Nanobody mutants against nitrilotriacetate monooxygenase component B

The target is nitrilotriacetate monooxygenase component B from Leptospiraceae.

Target sequence: MPFSADEFKNSLSHFASGVTVVTFSDTTRAGGLTVSSFSSLSLDPPLVLFNLQKNIASHDPLLASGLFTVNILSSDQQELSNQFASGKIDKHELIQKLACDLGHNGAPFLNGTLARIECELEKQVDGGDHTIVIGRVLFAISDDSKRPLLYYRRNYYNI

Starting nanobody, numbered sequentially rather than by an antibody scheme: QVQLVESGGGLVQAGGSLRLSCAASGSTFIILIMGWYRQAPGKQRDFLAVITYSGYTYYADSVKGRFTISRDNAKNTAYLQMNSLKVEDTAVYYCAARLNDKILDGYWGQGTQVTVSS

Predicted starting complex, target first:
């Protein structure tokens, strides 16, 4: 009967996943954040989703951007994951330093990734302390020469 | 090069309505996203609303329910319908757009004055 938030978080950490960084821009600034809650949703129409924490600096700017890239990280990109997860790093400056190119949708993307999925924002749905962001896929590409960055029990792994 | 021209500004009494237009002209392009911003004297430029090519919209909390953004893709024009105007809505209103030309900062219009009197 008693709910434990610690046991819930511990149980969730046992679900191994890839790692994504969502990158976006508006007419004044670019941004990005590390997201492990990425999921496919639909093939027709082509949709993906991820969960966006409401009380972070990137929340409103991402939703206002209307266009974003899901960057699926490769095994050698652990540092990018850490940088985009940090609240202490200016993501606009980071994207400029990385010299990110712009995708077909006009949003920045990270080079050297395992895959990228370029989206237009389709819908946002309230999910408690998160917003569910649903993206309509405009373009997707992968690099079969790369290996994934994995996340399991709060540690990074490779295969 | 691409130019954005706002129109429809002017003087209006509080409680009234105005419709702003932003027309884009220039070379062949697709406007991926269009948005509206405003700047009151001595203040920072504030975000108001955006609309994507397919019609997704997002609004700042300060104007949600009173302002409506729309676009006509065939005319490369965005509109801002402003209802229930307040004196605090007095500002220069700017249109902005990002195109399929891979210019991150996009393009800005010159602005149109909106003045709301009590």
């Amino acid at each position: 009967m008693p709910f434990s938030a610690d046991e819930f978080k511990n149980s969730l950490s046992h679900f191994a996943s890839g790692v994504t960084v969502v990158t976006f821009s508006d007419t004044t600034r670019a941004g990005g954040l590390t997201v492990s809650s990425f999921s496919s949703l639909s093939l027709d129409p082509p949709l993906v989703l991820f969960n966006l924490q409401k009380n972070i600096a990137s929340h409103d700017p991402l939703l206002a951007s209307g266009l974003f890239t899901v960057n699926i990280l490769s095994s050698d990109q652990q540092e990018l994951s850490n940088q985009f997860a940090s609240g202490k790093i200016d993501k606009h400056e980071l994207i400029q330093k990385l010299a990110c190119d712009l995708g077909h949708n006009g949003a920045p993307f990270l080079n050297g990734t395992l895959a990228r999925i370029e989206c237009e924002l389709e819908k946002q749905v309230d999910g408690g302390d998160h917003t569910i962001v649903i993206g309509r896929v405009l373009f997707a590409i992968s690099d079969d020469s790369k290996r994934p960055l994995l996340y399991y029990r709060r540690n990074y792994y490779n295969i | 090069q691409v130019q954005l021209v706002e129109s429809g500004g002017g003087l209006v009494q509080a409680g009234g309505s105005l419709r702003l237009s932003c027309a884009a002209s220039g070379s062949t392009f697709i406007i991926l996203i269009m948005g509206w911003y405003r700047q009151a004297p001595g203040k920072q430029r504030d975000f108001l609303a955006v609309i994507t090519y397919s019609g997704y919209t997002y609004y700042a909390d300060s104007v949600k329910g009173r302002f409506t953004i729309s676009r006509d893709n065939a005319k490369n024009t965005a509109y801002l319908q402003m209802n229930s105007l307040k004196v605090e809505d007095t500002a220069v209103y700017y249109c902005a757009a990002r195109l399929n030309d891979k210019i991150l900062d996009g393009y800005w219009g010159q602005g149109t004055q909106v003045t709301v009197s009590s």

Every structure and outcome here comes from computational prediction, and none from a laboratory measurement.

The first mutant, Ser54→His with Tyr56→Phe in the binder's CDR2, is a predicted gain over the starting design. His54 keeps serine's hydrogen bonds to target Glu120, and its ring also rests against that residue and target Arg136. Phe56, lacking the hydroxyl, gives up hydrogen bonds to target Leu63 and Gln124 but lies along the target strand from Leu121 to Gln124. Broader packing may outweigh the lost bonds, though neither mutation is tested alone. This mutant becomes the parent, the best design so far, on which further mutations are made.

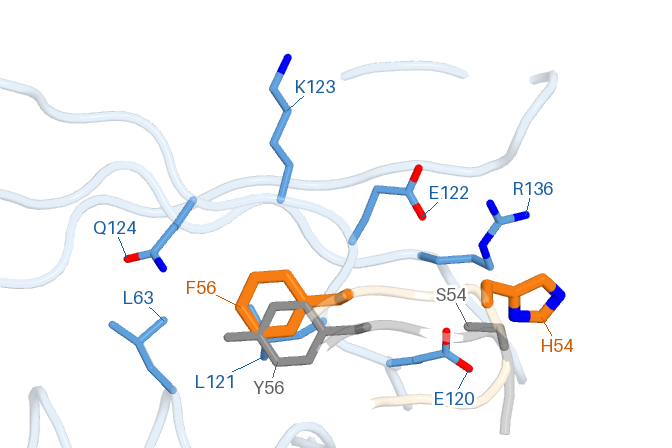
Ser54→His and Tyr56→Phe beside target Leu63, Glu120 to Gln124 and Arg136, with old side chains gray, new ones orange and target residues blue. The close-ups each come from a single predicted structure, whose polar contacts are dashed; the text counts only contacts that most of the models share.

Ile30→Arg in CDR1, with Ala96→Gln and Asn100→Ser in CDR3, ranks far worse than the parent. None of the original residues touches the target consistently, yet the mutant cannot be placed on it reliably. The contacts do not explain this loss.

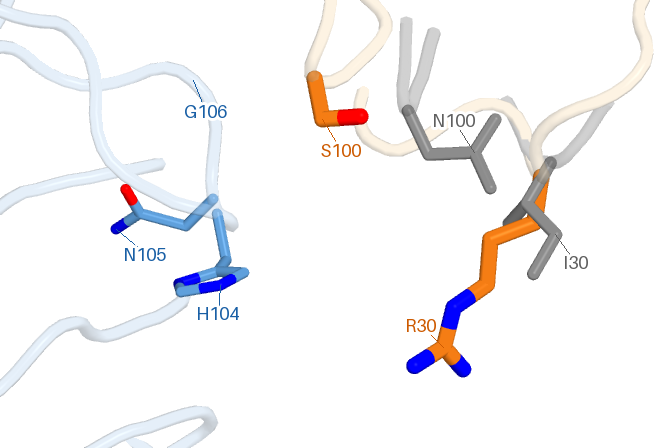
Ile30→Arg and Asn100→Ser, overlaid on the parent's pose near target His104, Asn105 and Gly106.

Tyr58→Trp with Asp105→Asn comes out behind in the prediction. Tyr58, in CDR2, hydrogen-bonds to target Asp60 and sits against Leu63 and Ala64 in the same helical stretch. Tryptophan keeps much of the packing but loses Asp60, presumably because it has no hydroxyl to offer the carboxylate. Binder position 105 only grazes target Thr27 in either form, so position 58 is the likelier cause.

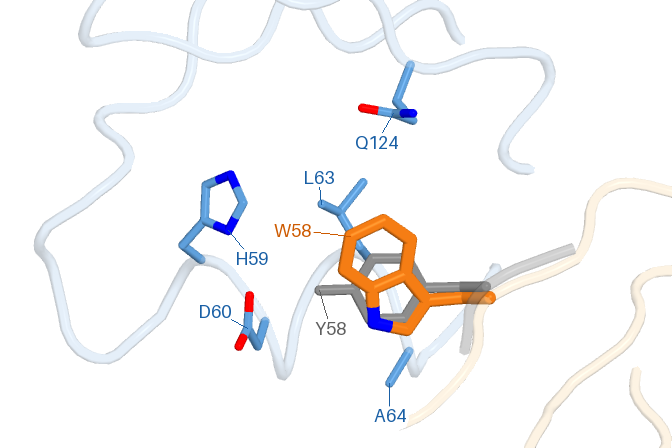
Tyr58→Trp among target His59, Asp60, Leu63, Ala64 and Gln124.

Combining Tyr53→Pro, His54→Arg and Asp105→Ser gives a predicted loss. Arg54 retains the backbone hydrogen bond to target Glu120 but loses the side-chain one, and it brings a positive charge close to target Arg136, which probably repels it. Binder positions 53 and 105 remain marginal contacts. Elsewhere, binder Ile103 gains contacts, while binder Leu104 and Trp108 come away from target Leu102 and Thr27, respectively.

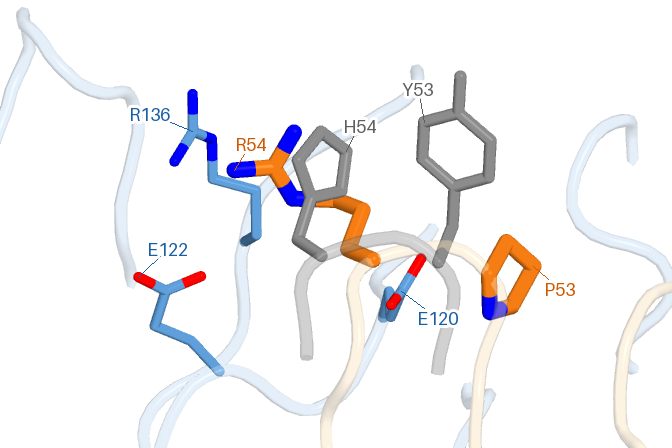
His54→Arg and Tyr53→Pro near target Glu120, Glu122 and Arg136.

With Thr52→Val, Tyr53→His and Tyr58→His, the nanobody is expected to be a much weaker binder. Valine resembles threonine in shape but lacks the hydroxyl that bonds to target Glu120, and it meets target Leu67 instead. His53 makes no lasting contact, and His58 reaches only target Ala64, without the bond to Asp60. The whole binder shifts and His54 loses its backbone bond to Glu120, suggesting that these polar groups help hold CDR2 in register.

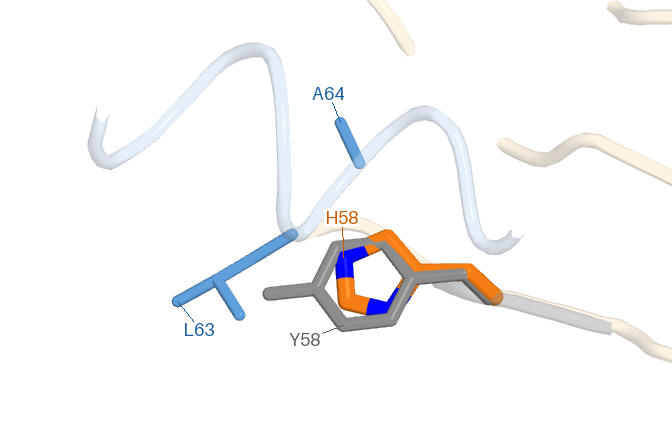
Tyr58→His beside target Leu63 and Ala64, with the parent overlaid on the mutant's pose.

Leu32→Phe, Tyr58→His and Arg98→Ile together bring a large predicted loss. In the parent, CDR1's Leu32 rests on target Leu67 and Asn105, while CDR3's Arg98 hydrogen-bonds to the target backbone at Ser25 and Ser65. An isoleucine side chain cannot make those bonds, and the Tyr58 hydroxyl goes too. The mutant has no trustworthy pose, so these remain plausible causes only.

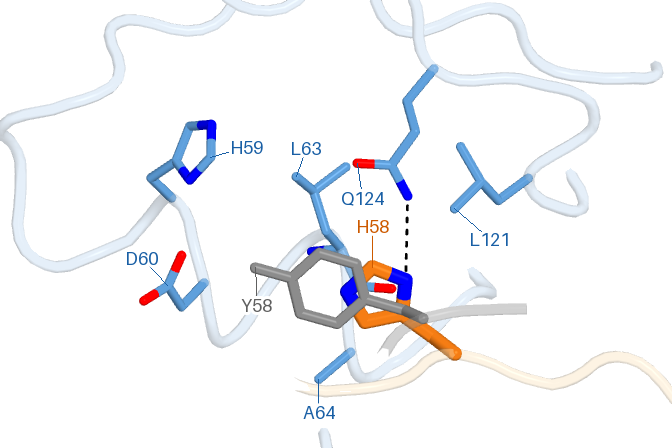
Tyr58→His with target Asp60, Leu63, Ala64, Leu121 and Gln124.

The mutant carrying Ile33→Ala, Ala96→Gln and Ile103→Thr ranks better and becomes the parent. Ala33 still touches target Leu67 but leaves Gly66. Gln96 just brushes target Thr27, as Thr103 does target Leu102 and Gly106. Other contacts rearrange: binder Leu32 reaches target Leu138, binder Tyr53 gains a backbone hydrogen bond to target Glu120, and binder Arg98 trades packing on target Thr27 and a bond to Ser25 for packing on Ser65. The smaller residue at 33 may let the loops settle differently, but its share cannot be separated. Gln96, earlier part of a large loss, is evidently tolerated here.

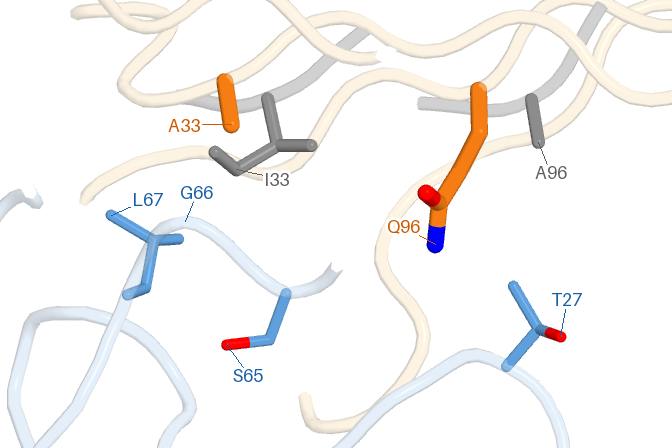
Ile33→Ala and Ala96→Gln near target Thr27, Ser65, Gly66 and Leu67.

Leu32→Thr, Tyr53→Leu and Leu104→Ala come out far behind this parent in the prediction. The shorter Thr32 keeps target Leu67 but loses Asn105 and Leu138, and Leu53 loses the backbone bond to target Glu120. Ala104 still contacts target Leu102. The main-chain hydrogen bonds from binder Asp101 and Lys102 to target His104 also disappear, so the cost may be spread across all three loops.

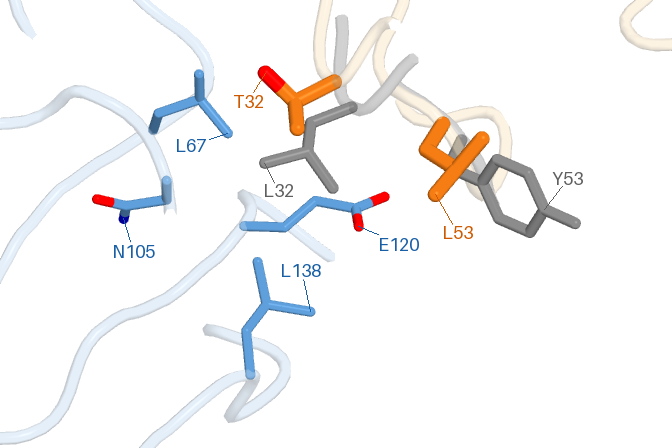
Leu32→Thr and Tyr53→Leu with target Leu67, Asn105, Glu120 and Leu138.

Thr52→Gly, Phe56→Asn and Tyr58→Trp, all in CDR2, rank far worse, and no dependable complex emerges. Judging from the parent, they remove the hydroxyls that bond to target Glu120 and Asp60 and put a small polar side chain where a ring covers the target strand. Any of these could contribute.

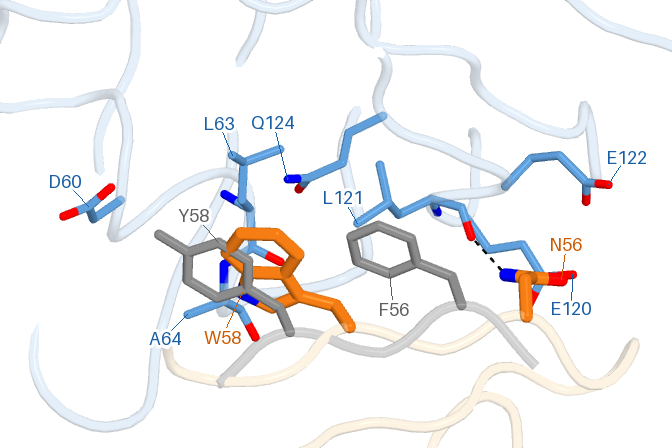
Phe56→Asn and Tyr58→Trp near target Asp60, Leu63, Ala64, Leu121 and Gln124.

In CDR3, Lys102→Gly with Thr103→Ser is a predicted loss. Gly102 preserves the main-chain bond to target His104 but has no side chain to replace lysine's packing on target Gly103 and His104. Binder Asp101 also loses its bond to His104, perhaps because glycine loosens the loop. Ser103 is as peripheral as the threonine it replaces.

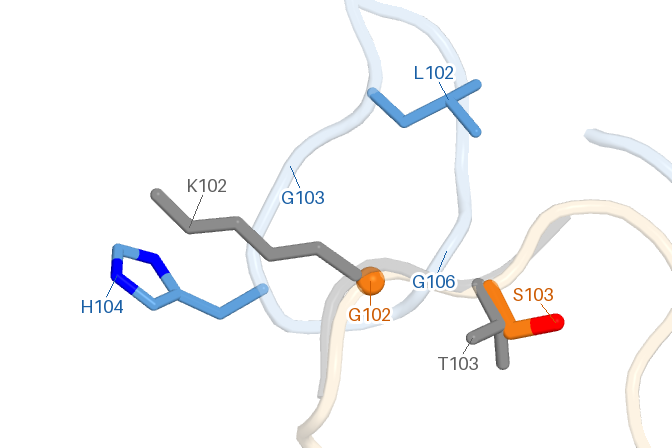
Lys102→Gly and Thr103→Ser beside target Leu102, Gly103, His104 and Gly106.

Tyr53→Ser, His54→Ser and Phe56→Tyr leave the ranking about level, and the parent stays. Both serines hydrogen-bond to target Glu120, and Ser54 adds a bond to the backbone of target Leu121. Tyr56 covers the same strand as phenylalanine and regains its bond to target Leu63. Against that, histidine's packing is gone and binder Thr52 lets go of Glu120. The exchanges appear to cancel, so the starting residues at 54 and 56 can serve in this setting.

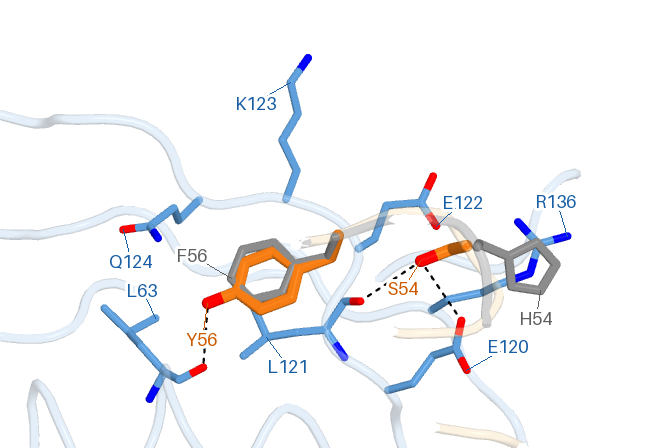
His54→Ser and Phe56→Tyr with target Leu63, Glu120 to Gln124 and Arg136.

Tyr53→Trp with Leu99→Gln is expected to make a weaker binder. Trp53 loses the backbone bond to target Glu120 and gains no firm packing for its bulk. Gln99, like the leucine, hardly meets the target, but binder Asp101 and Lys102 lose their main-chain bonds to target His104. An indirect effect on loop shape seems likely.

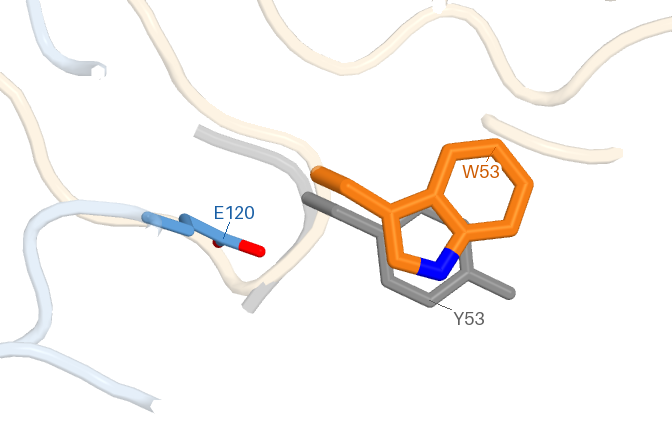
Tyr53→Trp beside target Glu120.

Phe56→Leu, Tyr58→Trp and Arg98→Thr fall far behind in the prediction, with no credible placement on the target. Threonine is probably too short to reach the target backbone at Ser25 and Ser65 as arginine does. CDR2 simultaneously loses the ring at 56 and the hydroxyl at 58, so no single mutation can be blamed.

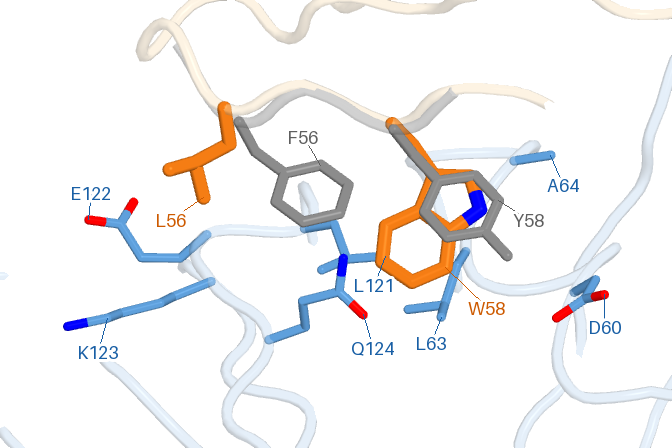
Phe56→Leu and Tyr58→Trp, overlaid on the parent's pose near target Asp60, Leu63, Ala64 and Leu121 to Gln124.

Leu32→His, His54→Asp and Asp105→Ala produce a large predicted loss. The mutant's position is too uncertain to read contacts from. In the parent's geometry, Asp54 would set a negative charge beside target Glu120, and His32 would press a polar ring against target Leu67 and Leu138. Both look more costly than losing the faint contact of binder Asp105.

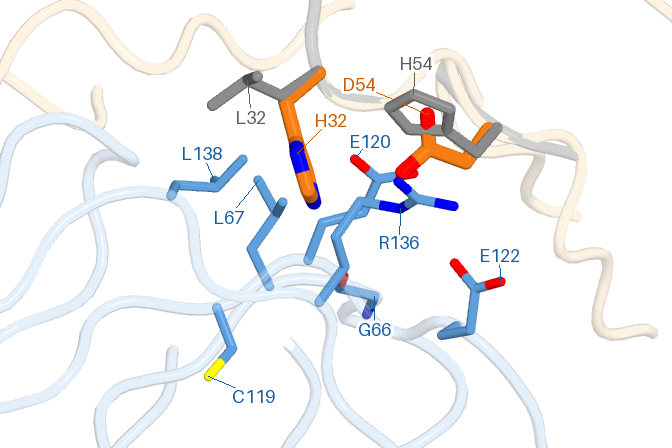
Leu32→His and His54→Asp, overlaid on the parent's pose near target Leu67, Glu120, Arg136 and Leu138.

Asn100→Ser, Lys102→Arg and Asp105→Gly come out ahead in the prediction and are kept. Arg102 retains lysine's packing and main-chain bond while adding hydrogen bonds to target His104 and the backbone of target Leu102. Its guanidinium group offers the most plausible explanation, despite the like charge of nearby target Arg116, although the mutation is not isolated. Ser100 only skims target His104, and Gly105 has no stable contact.

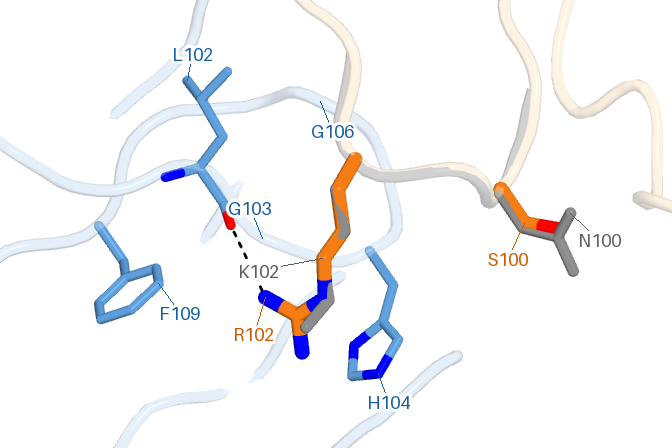
Lys102→Arg and Asn100→Ser with target Leu102, Gly103, His104, Gly106 and Phe109.

This mutant is the best design overall, ranking far better than the start, with a confidently predicted interface. It carries Ile33→Ala, Ser54→His, Tyr56→Phe, Ala96→Gln, Asn100→Ser, Lys102→Arg, Ile103→Thr and Asp105→Gly.

Final sequence: QVQLVESGGGLVQAGGSLRLSCAASGSTFIILAMGWYRQAPGKQRDFLAVITYHGFTYYADSVKGRFTISRDNAKNTAYLQMNSLKVEDTAVYYCQARLSDRTLGGYWGQGTQVTVSS

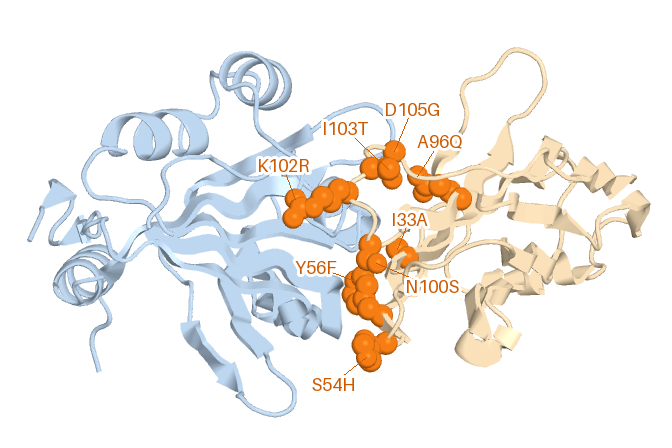
The final complex, with the target pale blue, the binder pale orange and side chains that differ from the start as orange spheres.

The predictions favor a CDR2 that hydrogen-bonds to target Glu120 through Thr52, the backbone at 53, and histidine or serine at 54. They favor phenylalanine or tyrosine at binder position 56 to cover the target's Leu121 to Gln124 strand, and tyrosine at 58 to reach target Asp60. In CDR1, Leu32 suits the nonpolar patch at target Leu67 and Leu138, and alanine suffices at 33. In CDR3, Arg98 bonds to the target backbone, Asp101 and Arg102 pair with the main chain of target His104, and Leu104 rests on target Leu102. The unvaried binder residues Tyr37 and Trp108 cover target Thr27, while Phe47 and Val50 cover target Ala64.

Because mutations always come in groups, the cautions are inferences. The predictions disfavor tryptophan or histidine at binder position 58, loss of the Thr52 hydroxyl, shorter uncharged residues at 98, the tested replacements of Leu32, and glycine at 102. They also disfavor both arginine and aspartate at 54, where target Glu120 and Arg136 give either charge a neighbor likely to repel it.